Biochemist: The target is peroxisomal membrane associated protein 20 from leotiomyceta: MTLRRKMLTMIPISRPTYFAARRILSAHETSFRERFHKSSATMVKVGDTIPNVELFEGAPDKKVDIGKELSSGKGLIVTIPAAYSPHCTASHIPGYIANPKLKDAGKVFVVSINDPFVMKAWSEQLDPEYKSGIRYLGDVHGELIKALDLEFDSKAIFGVNRSKRAAIRVQDGKVESFEVEPDNVGVSVTAAEKILA

The starting antibody Fv, with heavy (HC) and light (LC) chains each numbered sequentially, is: VH: QVHLVQSGAEVKEPGSSVTVSCKASGGSFSFLQTSWVRQAPGQGLEWMGGILPSSGAATSAQRFQGRVTFTADESTTTVYMDLSSLRSDDTAVYYCAREKLVEMKSIPLAYLFTIGSWGQGTLVTVSS VL: EIVMTQSPATLSLSSGERATLSCRASRSVGTLLAWYQQKPGQAPRLLIYDASTLETGFSARFAGSGSGTEFTLTISSLQSEDSAIYYCQQSLYSPLYTFGQGTKVEIK

Predicted starting complex, target first:
Amino acid sequence: MTLRRKMLTMIPISRPTYFAARRILSAHETSFRERFHKSSATMVKVGDTIPNVELFEGAPDKKVDIGKELSSGKGLIVTIPAAYSPHCTASHIPGYIANPKLKDAGKVFVVSINDPFVMKAWSEQLDPEYKSGIRYLGDVHGELIKALDLEFDSKAIFGVNRSKRAAIRVQDGKVESFEVEPDNVGVSVTAAEKILA
Amino acid sequence: QVHLVQSGAEVKEPGSSVTVSCKASGGSFSFLQTSWVRQAPGQGLEWMGGILPSSGAATSAQRFQGRVTFTADESTTTVYMDLSSLRSDDTAVYYCAREKLVEMKSIPLAYLFTIGSWGQGTLVTVSS
Amino acid sequence: EIVMTQSPATLSLSSGERATLSCRASRSVGTLLAWYQQKPGQAPRLLIYDASTLETGFSARFAGSGSGTEFTLTISSLQSEDSAIYYCQQSLYSPLYTFGQGTKVEIK
């Protein structure tokens, strides 16, 4: 008969639970959760700090720390699946460029998991001379998109994971509100007329 | 060429449900949205909703929310519309329609989606 | 929801006349507007996309124009085979499309 010795002392130690950083929702919580239920286990949440991540603005030697840029004042991050993709090019971003309320949104960044050369070529076609004031950033390593939990499996189309289409309102470096497309790629809740209303 | 073949006409009692199928051949099935559009006798086109088969994500027009479900089966390249709690004013021809990509004229090498191909339509009659 | 409004409801013209159909969007849709032709007993056919680009297989008698909220379909010399109902449709907010109520074109 094998005796097993077991320590009988219970130590009331709470292990740190793995914290899903993006779970606090505003008064719109039920609608937002219903939209996410099909596609994501973790979501960006109100109050999250925009991380200090270097993104690329038009060239490999032109780096922008988005957390620093948004650390004070009002801002908007619009994430897209890909530069040159049909919805991004035909409707989504042109809607922001043309909207007269864009000037009231603070610092506006369009972010995609693309290299800075593709981002520059694409953004120059949409926004000649960058007259809108929008800044176009490549998240070359996907670091911001992963930190915001906006990555989705798009390997069948793009060969790599990409960003969900989302719009994130920022105040003093923190997420104030956000919308994420329920199908990851369509233009509905993130349309400029809804976000800039 | 994209071809969309729909299931046959149905006669239904009020309060029942109907399933209309739409089998696609040609073109991309998974990465193009399929929309459902109905047309009551003598009336215009009414967009009901759509589905992107690759993600299974579906959207319904507000007036059909809670009554309509869209599903896709990639193995058979078939999209389904299920409409429940049928009423006499649901009597209509139901069309499936598939998006296609077309080039924009204004931005070289850029594309947009448009509804390109339509199924033949399925008459659903809800008897009073 | 973007409401699309067409006028007139019916357009009765003689063969060879110029038909002008109007479509108004409740908010700007840029150039993301399509026109469909539907003949009796048939499914709709894509006629024009991107506001002004004619689909393959249609006569150059059909022309689309406009942007923003105001759009026009013109048939430069109406033929008997052009008798149909014409629908405009916005594609700005995929997947949330809407159609106009239609304009019936008929030869008197």
């Amino acid at each position: 008969m094998t005796l097993r010795r077991k320590m009988l002392t219970m130590i009331p130690i709470s292990r740190p639970t793995y914290f899903a950083a993006r779970r606090i929702l505003s008064a719109h919580e039920t609608s937002f959760r219903e939209r996410f239920h099909k596609s994501s286990a973790t979501m960006v949440k109100v109050g999250d700090t925009i991380p200090n991540v270097e993104l690329f603005e038009g060239a490999p030697d032109k780096k922008v720390d988005i957390g620093k840029e948004l650390s004070s004042g009002k801002g908007l991050i619009v994430t897209i699946p890909a530069a040159y993709s049909p919805h991004c090019t035909a409707s989504h971003i042109p809607g922001y460029i043309a909207n007269p309320k864009l000037k009231d949104a603070g610092k506006v960044f369009v972010v995609s998991i693309n290299d800075p050369f593709v981002m520059k070529a694409w953004s120059e076609q949409l926004d000649p001379e960058y007259k809108s004031g929008i800044r176009y950033l490549g998240d070359v390593h996907g670091e911001l998109i992963k930190a915001l939990d906006l990555e989705f499996d798009s390997k069948a189309i793009f060969g790599v994971n990409r960003s969900k289409r989302a719009a994130i309102r920022v105040q003093d470096g923190k997420v104030e509100s956000f919308e994420v497309e329920p199908d990851n790629v369509g233009v509905s809740v993130t349309a400029a007329e809804k976000i800039l209303a | 060429q994209v071809h969309l073949v729909q299931s046959g006409a149905e006669v239904k009692e009020p309060g029942s449900s109907v399933t209309v199928s739409c089998k696609a051949s040609g073109g991309s099935f998974s990465f193009l949205q399929t929309s459902w559009v109905r047309q009551a006798p003598g009336q215009g086109l009414e967009w009901m909703g759509g589905i992107l088969p690759s993600s299974g994500a579906a959207t319904s027009a507000q007036r059909f929310q809670g009554r309509v479900t869209f599903t896709a089966d990639e193995s058979t390249t078939t999209v389904y519309m299920d409409l429940s709690s049928l009423r006499s004013d649901d009597t209509a021809v139901y069309y499936c329609a598939r998006e296609k990509l077309v080039e924009m004229k204004s931005i070289p090498l850029a594309y947009l989606f448009t509804i390109g191909s339509w199924g033949q339509g399925t008459l659903v009659t809800v008897s009073s | 929801e973007i409401v699309m409004t067409q006028s007139p409801a019916t357009l009765s013209l003689s063969s060879g006349e110029r038909a002008t159909l109007s479509c108004r969007a409740s908010r700007s849709v840029g150039t993301l507007l399509a026109w469909y032709q539907q003949k009796p007993g048939q499914a709709p056919r894509l006629l024009i996309y991107d506001a002004s680009t004619l689909e393959t297989g249609f006569s150059a008698r059909f022309a689309g124009s406009g942007s923003g909220t105001e759009f026009t379909l013109t048939i430069s010399s109406l033929q008997s085979e052009d008798s149909a109902i014409y629908y405009c449709q916005q594609s700005l907010y995929s997947p949330l499309y809407t159609f106009g109520q239609g304009t019936k074109v008929e030869i008197k």

Structural biologist: None of these binders has been made or assayed, so every structure and binding effect is a prediction.

Biochemist: What happens in the first trial, with HC S30K, HC F31G and LC V29I?

Structural biologist: They are predicted to impair binding, and no reliable pose emerges. Of the three original residues, only HC F31 makes steady contact, against target A156 and I157. Removing its ring may cost that hydrophobic packing, but the mutations aren't tested separately.

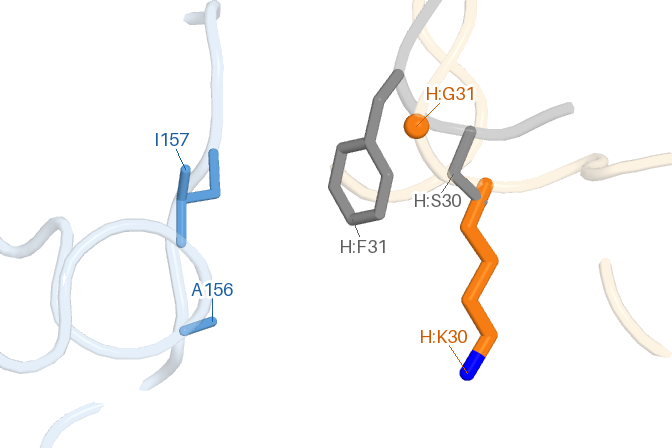
HC F31G and S30K near target A156 and I157, with old side chains gray, new ones orange and target residues blue. In every panel, a dashed line is a polar contact in that particular model; only those that persist from model to model count as bonds in the text.

Biochemist: And HC Y111W with LC T31R?

Structural biologist: This pair is predicted to improve binding and becomes the parent sequence. The pose shifts, but the contacts don't explain the gain. In CDR-H3, tyrosine rests on target P86, whereas tryptophan only grazes P86 and A90. Neither residue at LC 31 makes lasting contact.

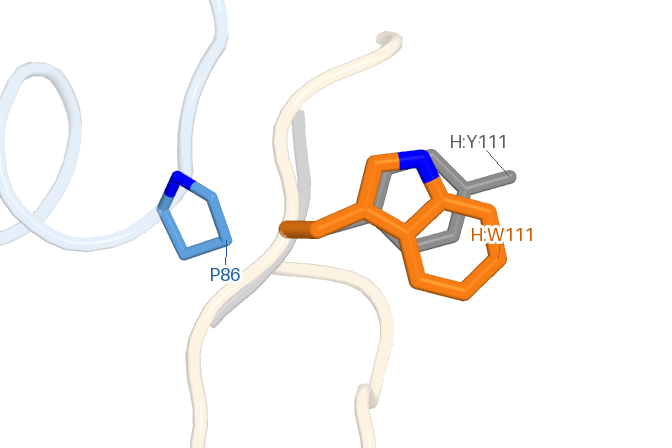
HC Y111W beside target P86, with the old binder laid onto the new pose.

Biochemist: What does LC L92F do in CDR-L3?

Structural biologist: It is predicted to boost binding, so it carries forward. Phenylalanine keeps leucine's backbone hydrogen bond to target S91 and adds packing there; its broad ring probably covers this helix better. As the binder resettles, LC S94 gains a hydrogen bond to target V187's backbone, while HC A57 leaves target D183 and LC Y93 leaves V187.

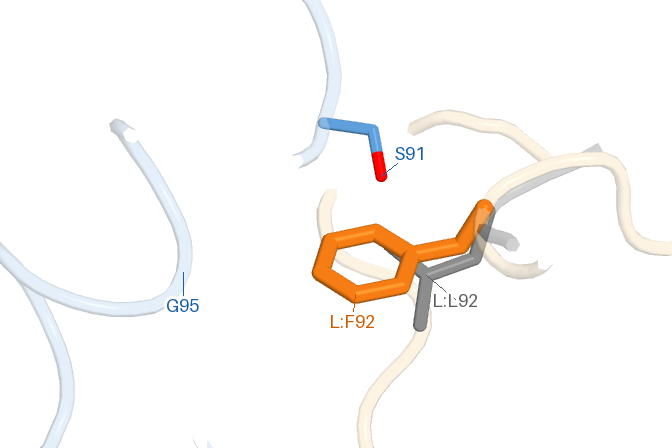
LC L92F with target S91 and G95.

Biochemist: How about HC F31W, HC L112Q and LC S94T?

Structural biologist: Together they are predicted to diminish binding, for no reason evident in the contacts. Tryptophan still lies against target A156 and I157, and glutamine, like leucine, skims P86 and A90. Threonine preserves both hydrogen bonds to target V187 and adds contact with H87.

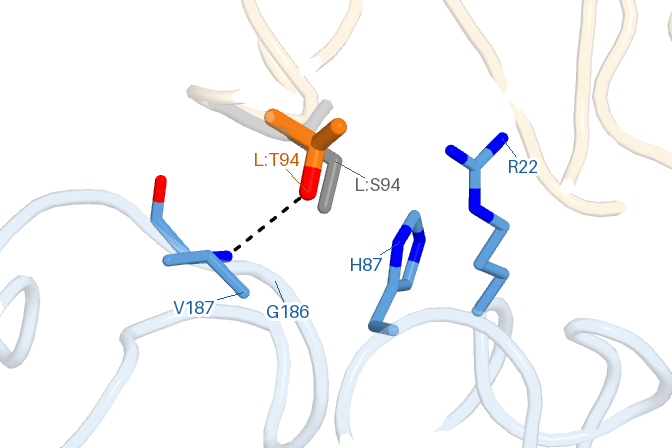
LC S94T among target R22, H87, G186 and V187, with the old binder laid onto the new pose.

Biochemist: Next is HC L112M with LC F92G.

Structural biologist: That is predicted to impair binding severely. Glycine gives up both the packing and the hydrogen bond at target S91, while HC 112 stays marginal. The pose moves, trading away contacts with target A156 and Q125 and one bond to V187 for packing on Y84, P86 and H87. I suspect the missing ring, though two residues change.

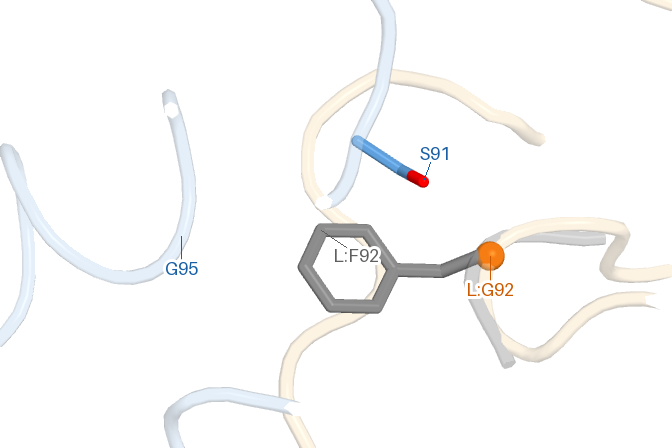
LC F92G with target S91 and G95.

Biochemist: What about HC I107L, in CDR-H3?

Structural biologist: Predicted binding is essentially unchanged, so isoleucine stays. Leucine holds on to target Q125 but lets go of T89. A new backbone hydrogen bond from HC P108 to Q125 and a salt bridge between LC R27 and target E193 may compensate.

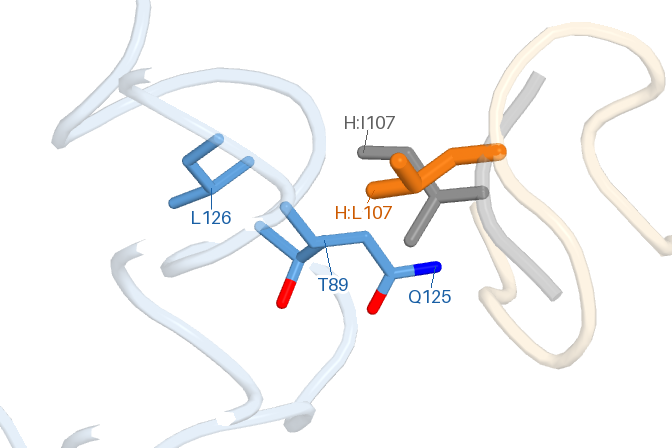
HC I107L near target T89, Q125 and L126, with the old binder laid onto the new pose.

Biochemist: Suppose we combine HC A110E, LC S28W and LC P95M.

Structural biologist: The trio is predicted to diminish binding sharply, leaving no dependable pose. In the parent sequence, HC A110 brushes target T89, LC S28 brushes E193 and LC P95 sits against D183. Extra bulk, a buried charge or loss of proline's rigidity could each contribute.

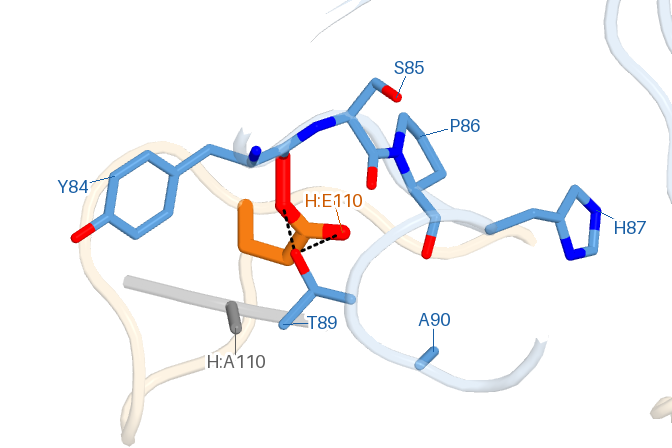
HC A110E near target Y84, S85, P86, H87, T89 and A90.

Biochemist: And LC F92S alone?

Structural biologist: It is predicted to impair binding greatly. Serine scarcely reaches target S91, the backbone hydrogen bond there disappears, and LC S94 loses one bond to target V187. Since that bond to S91 uses the main chain, I infer that the ring helps hold the loop in place, as the glycine trial also suggests.

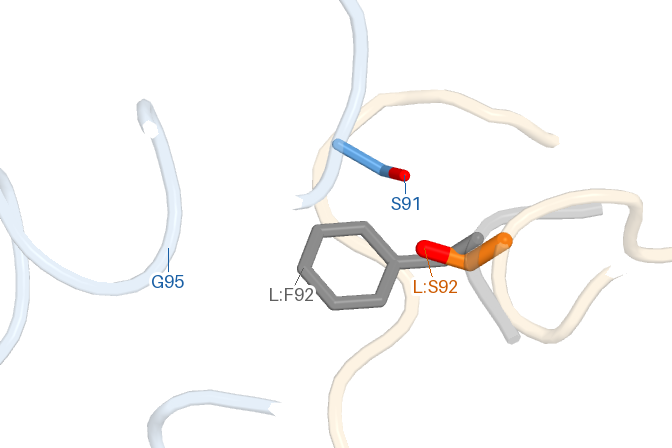
LC F92S with target S91 and G95.

Biochemist: How does HC A110L fare?

Structural biologist: This mutation is predicted to diminish binding substantially. Where alanine only brushes target T89, leucine presses against T89 and Y84, and the pose shifts. More contact need not mean a better fit: the space probably suits a small residue, consistent with the earlier glutamate.

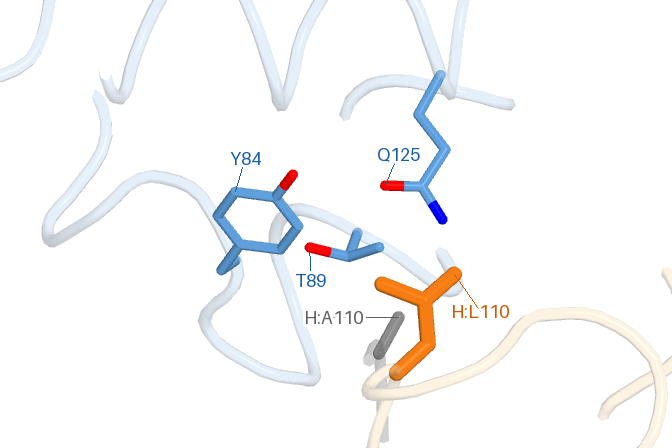
HC A110L with target Y84, T89 and Q125.

Biochemist: What follows from HC L109N, LC L32Y and LC S94G?

Structural biologist: They are predicted to impair binding heavily, and the pose becomes uncertain. Originally HC L109 grazes target Y84, LC L32 nestles against A90 and S91, and LC S94 bonds twice to V187. Tyrosine might crowd the helix, or glycine loosen CDR-L3, but I can't tell which matters.

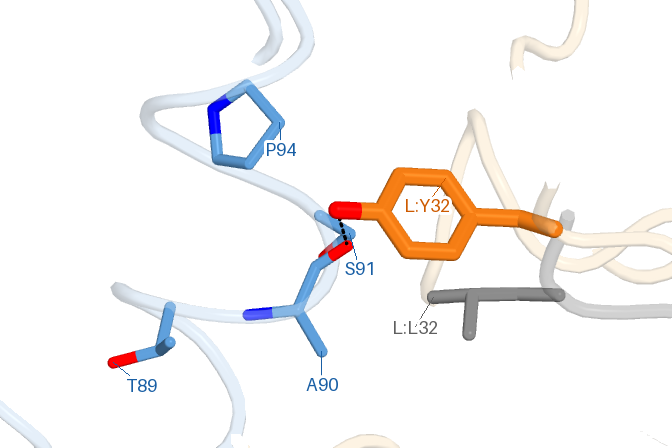
LC L32Y near target T89, A90, S91 and P94.

Biochemist: What of LC Y93M?

Structural biologist: Methionine is predicted to diminish binding. It contacts target S188 instead of tyrosine's partner A191, and LC S94 drops a hydrogen bond to target V187, although HC A57 regains target D183. The rigid ring may support this loop better than a flexible chain.

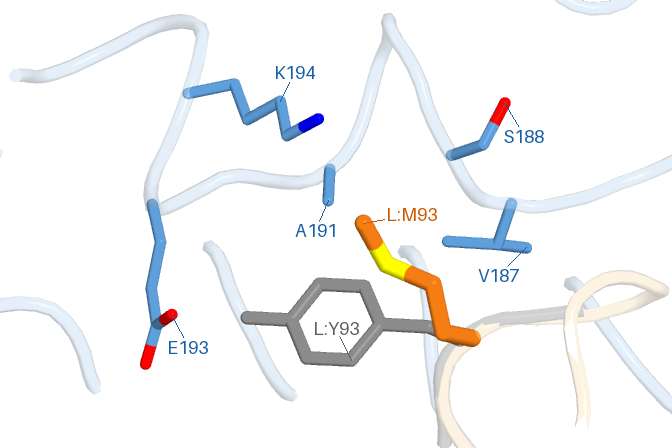
LC Y93M among target V187, S188, A191, E193 and K194.

Biochemist: Now take HC M104N, LC S28Y and LC F92L.

Structural biologist: The combination is predicted to impair binding drastically, despite a new backbone hydrogen bond from LC Y28 to target E193. Polar asparagine loses methionine's packing on target A90, and leucine touches S91 without the hydrogen bond. The reversion fits the earlier preference for phenylalanine, but may not account for the whole loss.

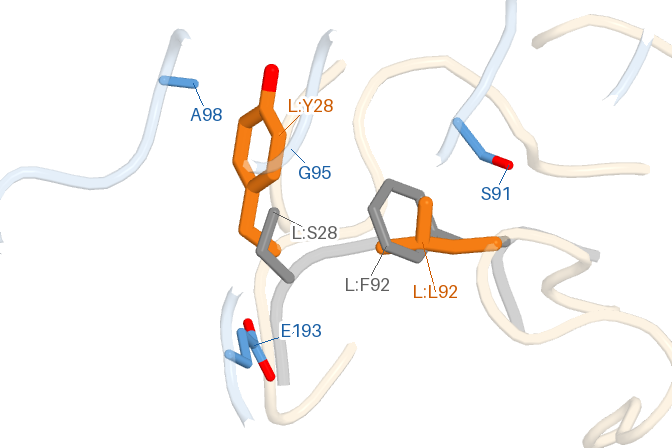
LC F92L and S28Y with target S91, G95, A98 and E193.

Biochemist: What does HC I107T give?

Structural biologist: It is predicted to diminish binding. Threonine loses isoleucine's contact with target T89 and hardly reaches Q125. HC P108 bonds to Q125, as it does with the tolerated leucine, so the difference is probably threonine's smaller, more polar side chain.

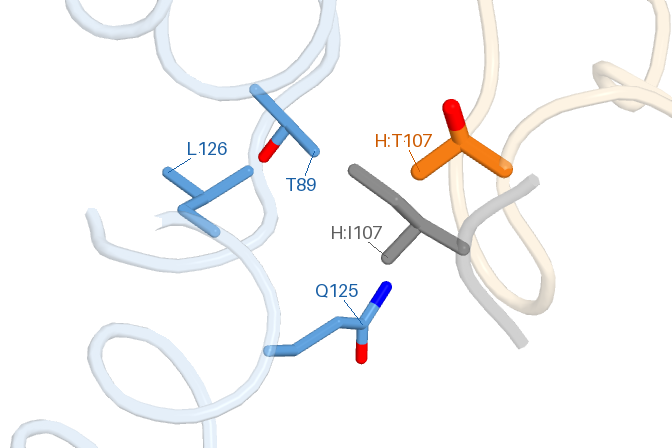
HC I107T near target T89, Q125 and L126.

Biochemist: And HC L109G, HC F113Y and LC S94F?

Structural biologist: These are predicted to boost binding and form the new parent sequence. Glycine drops a faint contact with target Y84, and tyrosine retains the packing on P86 and H87. Phenylalanine trades serine's side-chain bond for packing on target H87, keeping the backbone bond to V187. HC P108 and LC S28 gain backbone bonds to target Q125 and E193 respectively, while LC R27 leaves E193. No single mutation can take the credit.

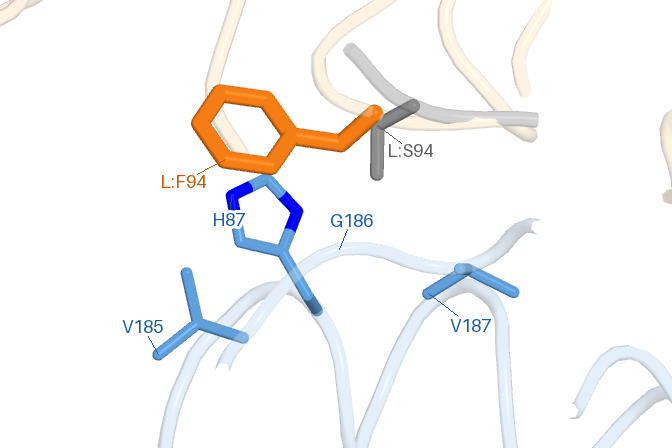
LC S94F with target H87, V185, G186 and V187.

Biochemist: What about HC W111Y with LC G30L?

Structural biologist: Predicted binding stays about level, so neither is kept. Both rings at HC 111 only skim target P86. Leucine adds packing on target P94, which glycine lacks, but the pose shifts and LC S28 loses its bond to target E193, perhaps cancelling the gain.

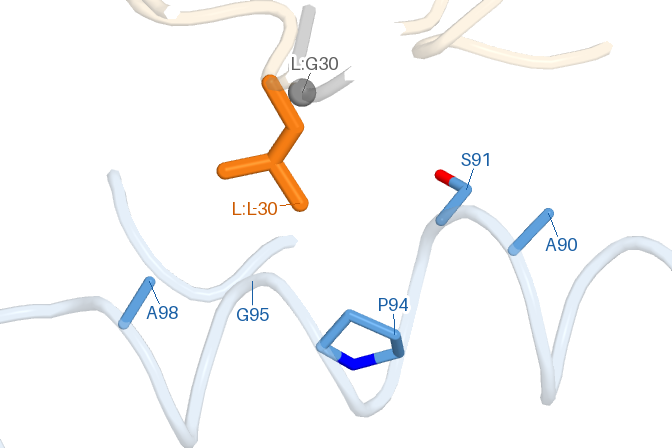
LC G30L near target A90, S91, P94, G95 and A98.

Biochemist: Which design comes out best overall?

Structural biologist: The one carrying HC L109G, Y111W and F113Y with LC T31R, L92F and S94F. It has a confidently modelled interface and is predicted to improve binding greatly over the start.

Its sequence is: VH: QVHLVQSGAEVKEPGSSVTVSCKASGGSFSFLQTSWVRQAPGQGLEWMGGILPSSGAATSAQRFQGRVTFTADESTTTVYMDLSSLRSDDTAVYYCAREKLVEMKSIPGAWLYTIGSWGQGTLVTVSS VL: EIVMTQSPATLSLSSGERATLSCRASRSVGRLLAWYQQKPGQAPRLLIYDASTLETGFSARFAGSGSGTEFTLTISSLQSEDSAIYYCQQSFYFPLYTFGQGTKVEIK

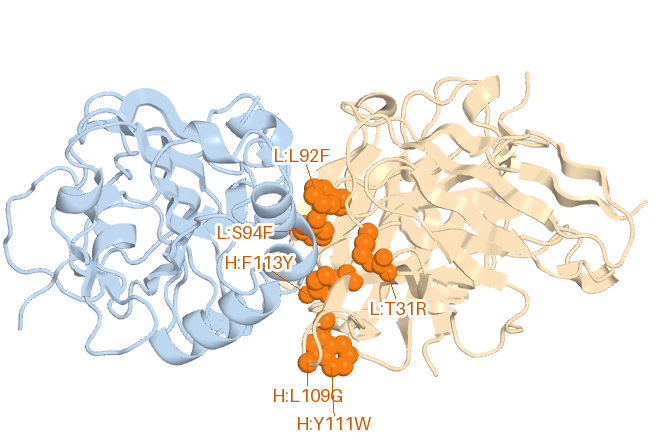
The whole final complex, with the target pale blue, the binder pale orange and side chains that differ from the start as orange spheres.

Biochemist: So what does this target want from a binder?

Structural biologist: The predictions favor hydrophobic and aromatic side chains over the target's helical stretch from P86 to S91. HC L101 covers P86, HC Y113 covers P86 and H87, and LC F94 also meets H87. HC M104 lies on T89 and A90, and LC L32 on A90 and S91. Around them, HC F31 rests on target A156 and I157, and backbone hydrogen bonds join HC P108, LC S28, LC F92 and LC F94 to target Q125, E193, S91 and V187 respectively.

Single mutations give the firmest guidance. They favor phenylalanine at LC 92, tyrosine at LC 93 against target A191, isoleucine or leucine at HC 107 beside target Q125, and a small residue at HC 110. The predictions argue against shrinking LC 92, replacing the LC 93 ring with a flexible chain, making HC 107 small and polar, or adding bulk at HC 110.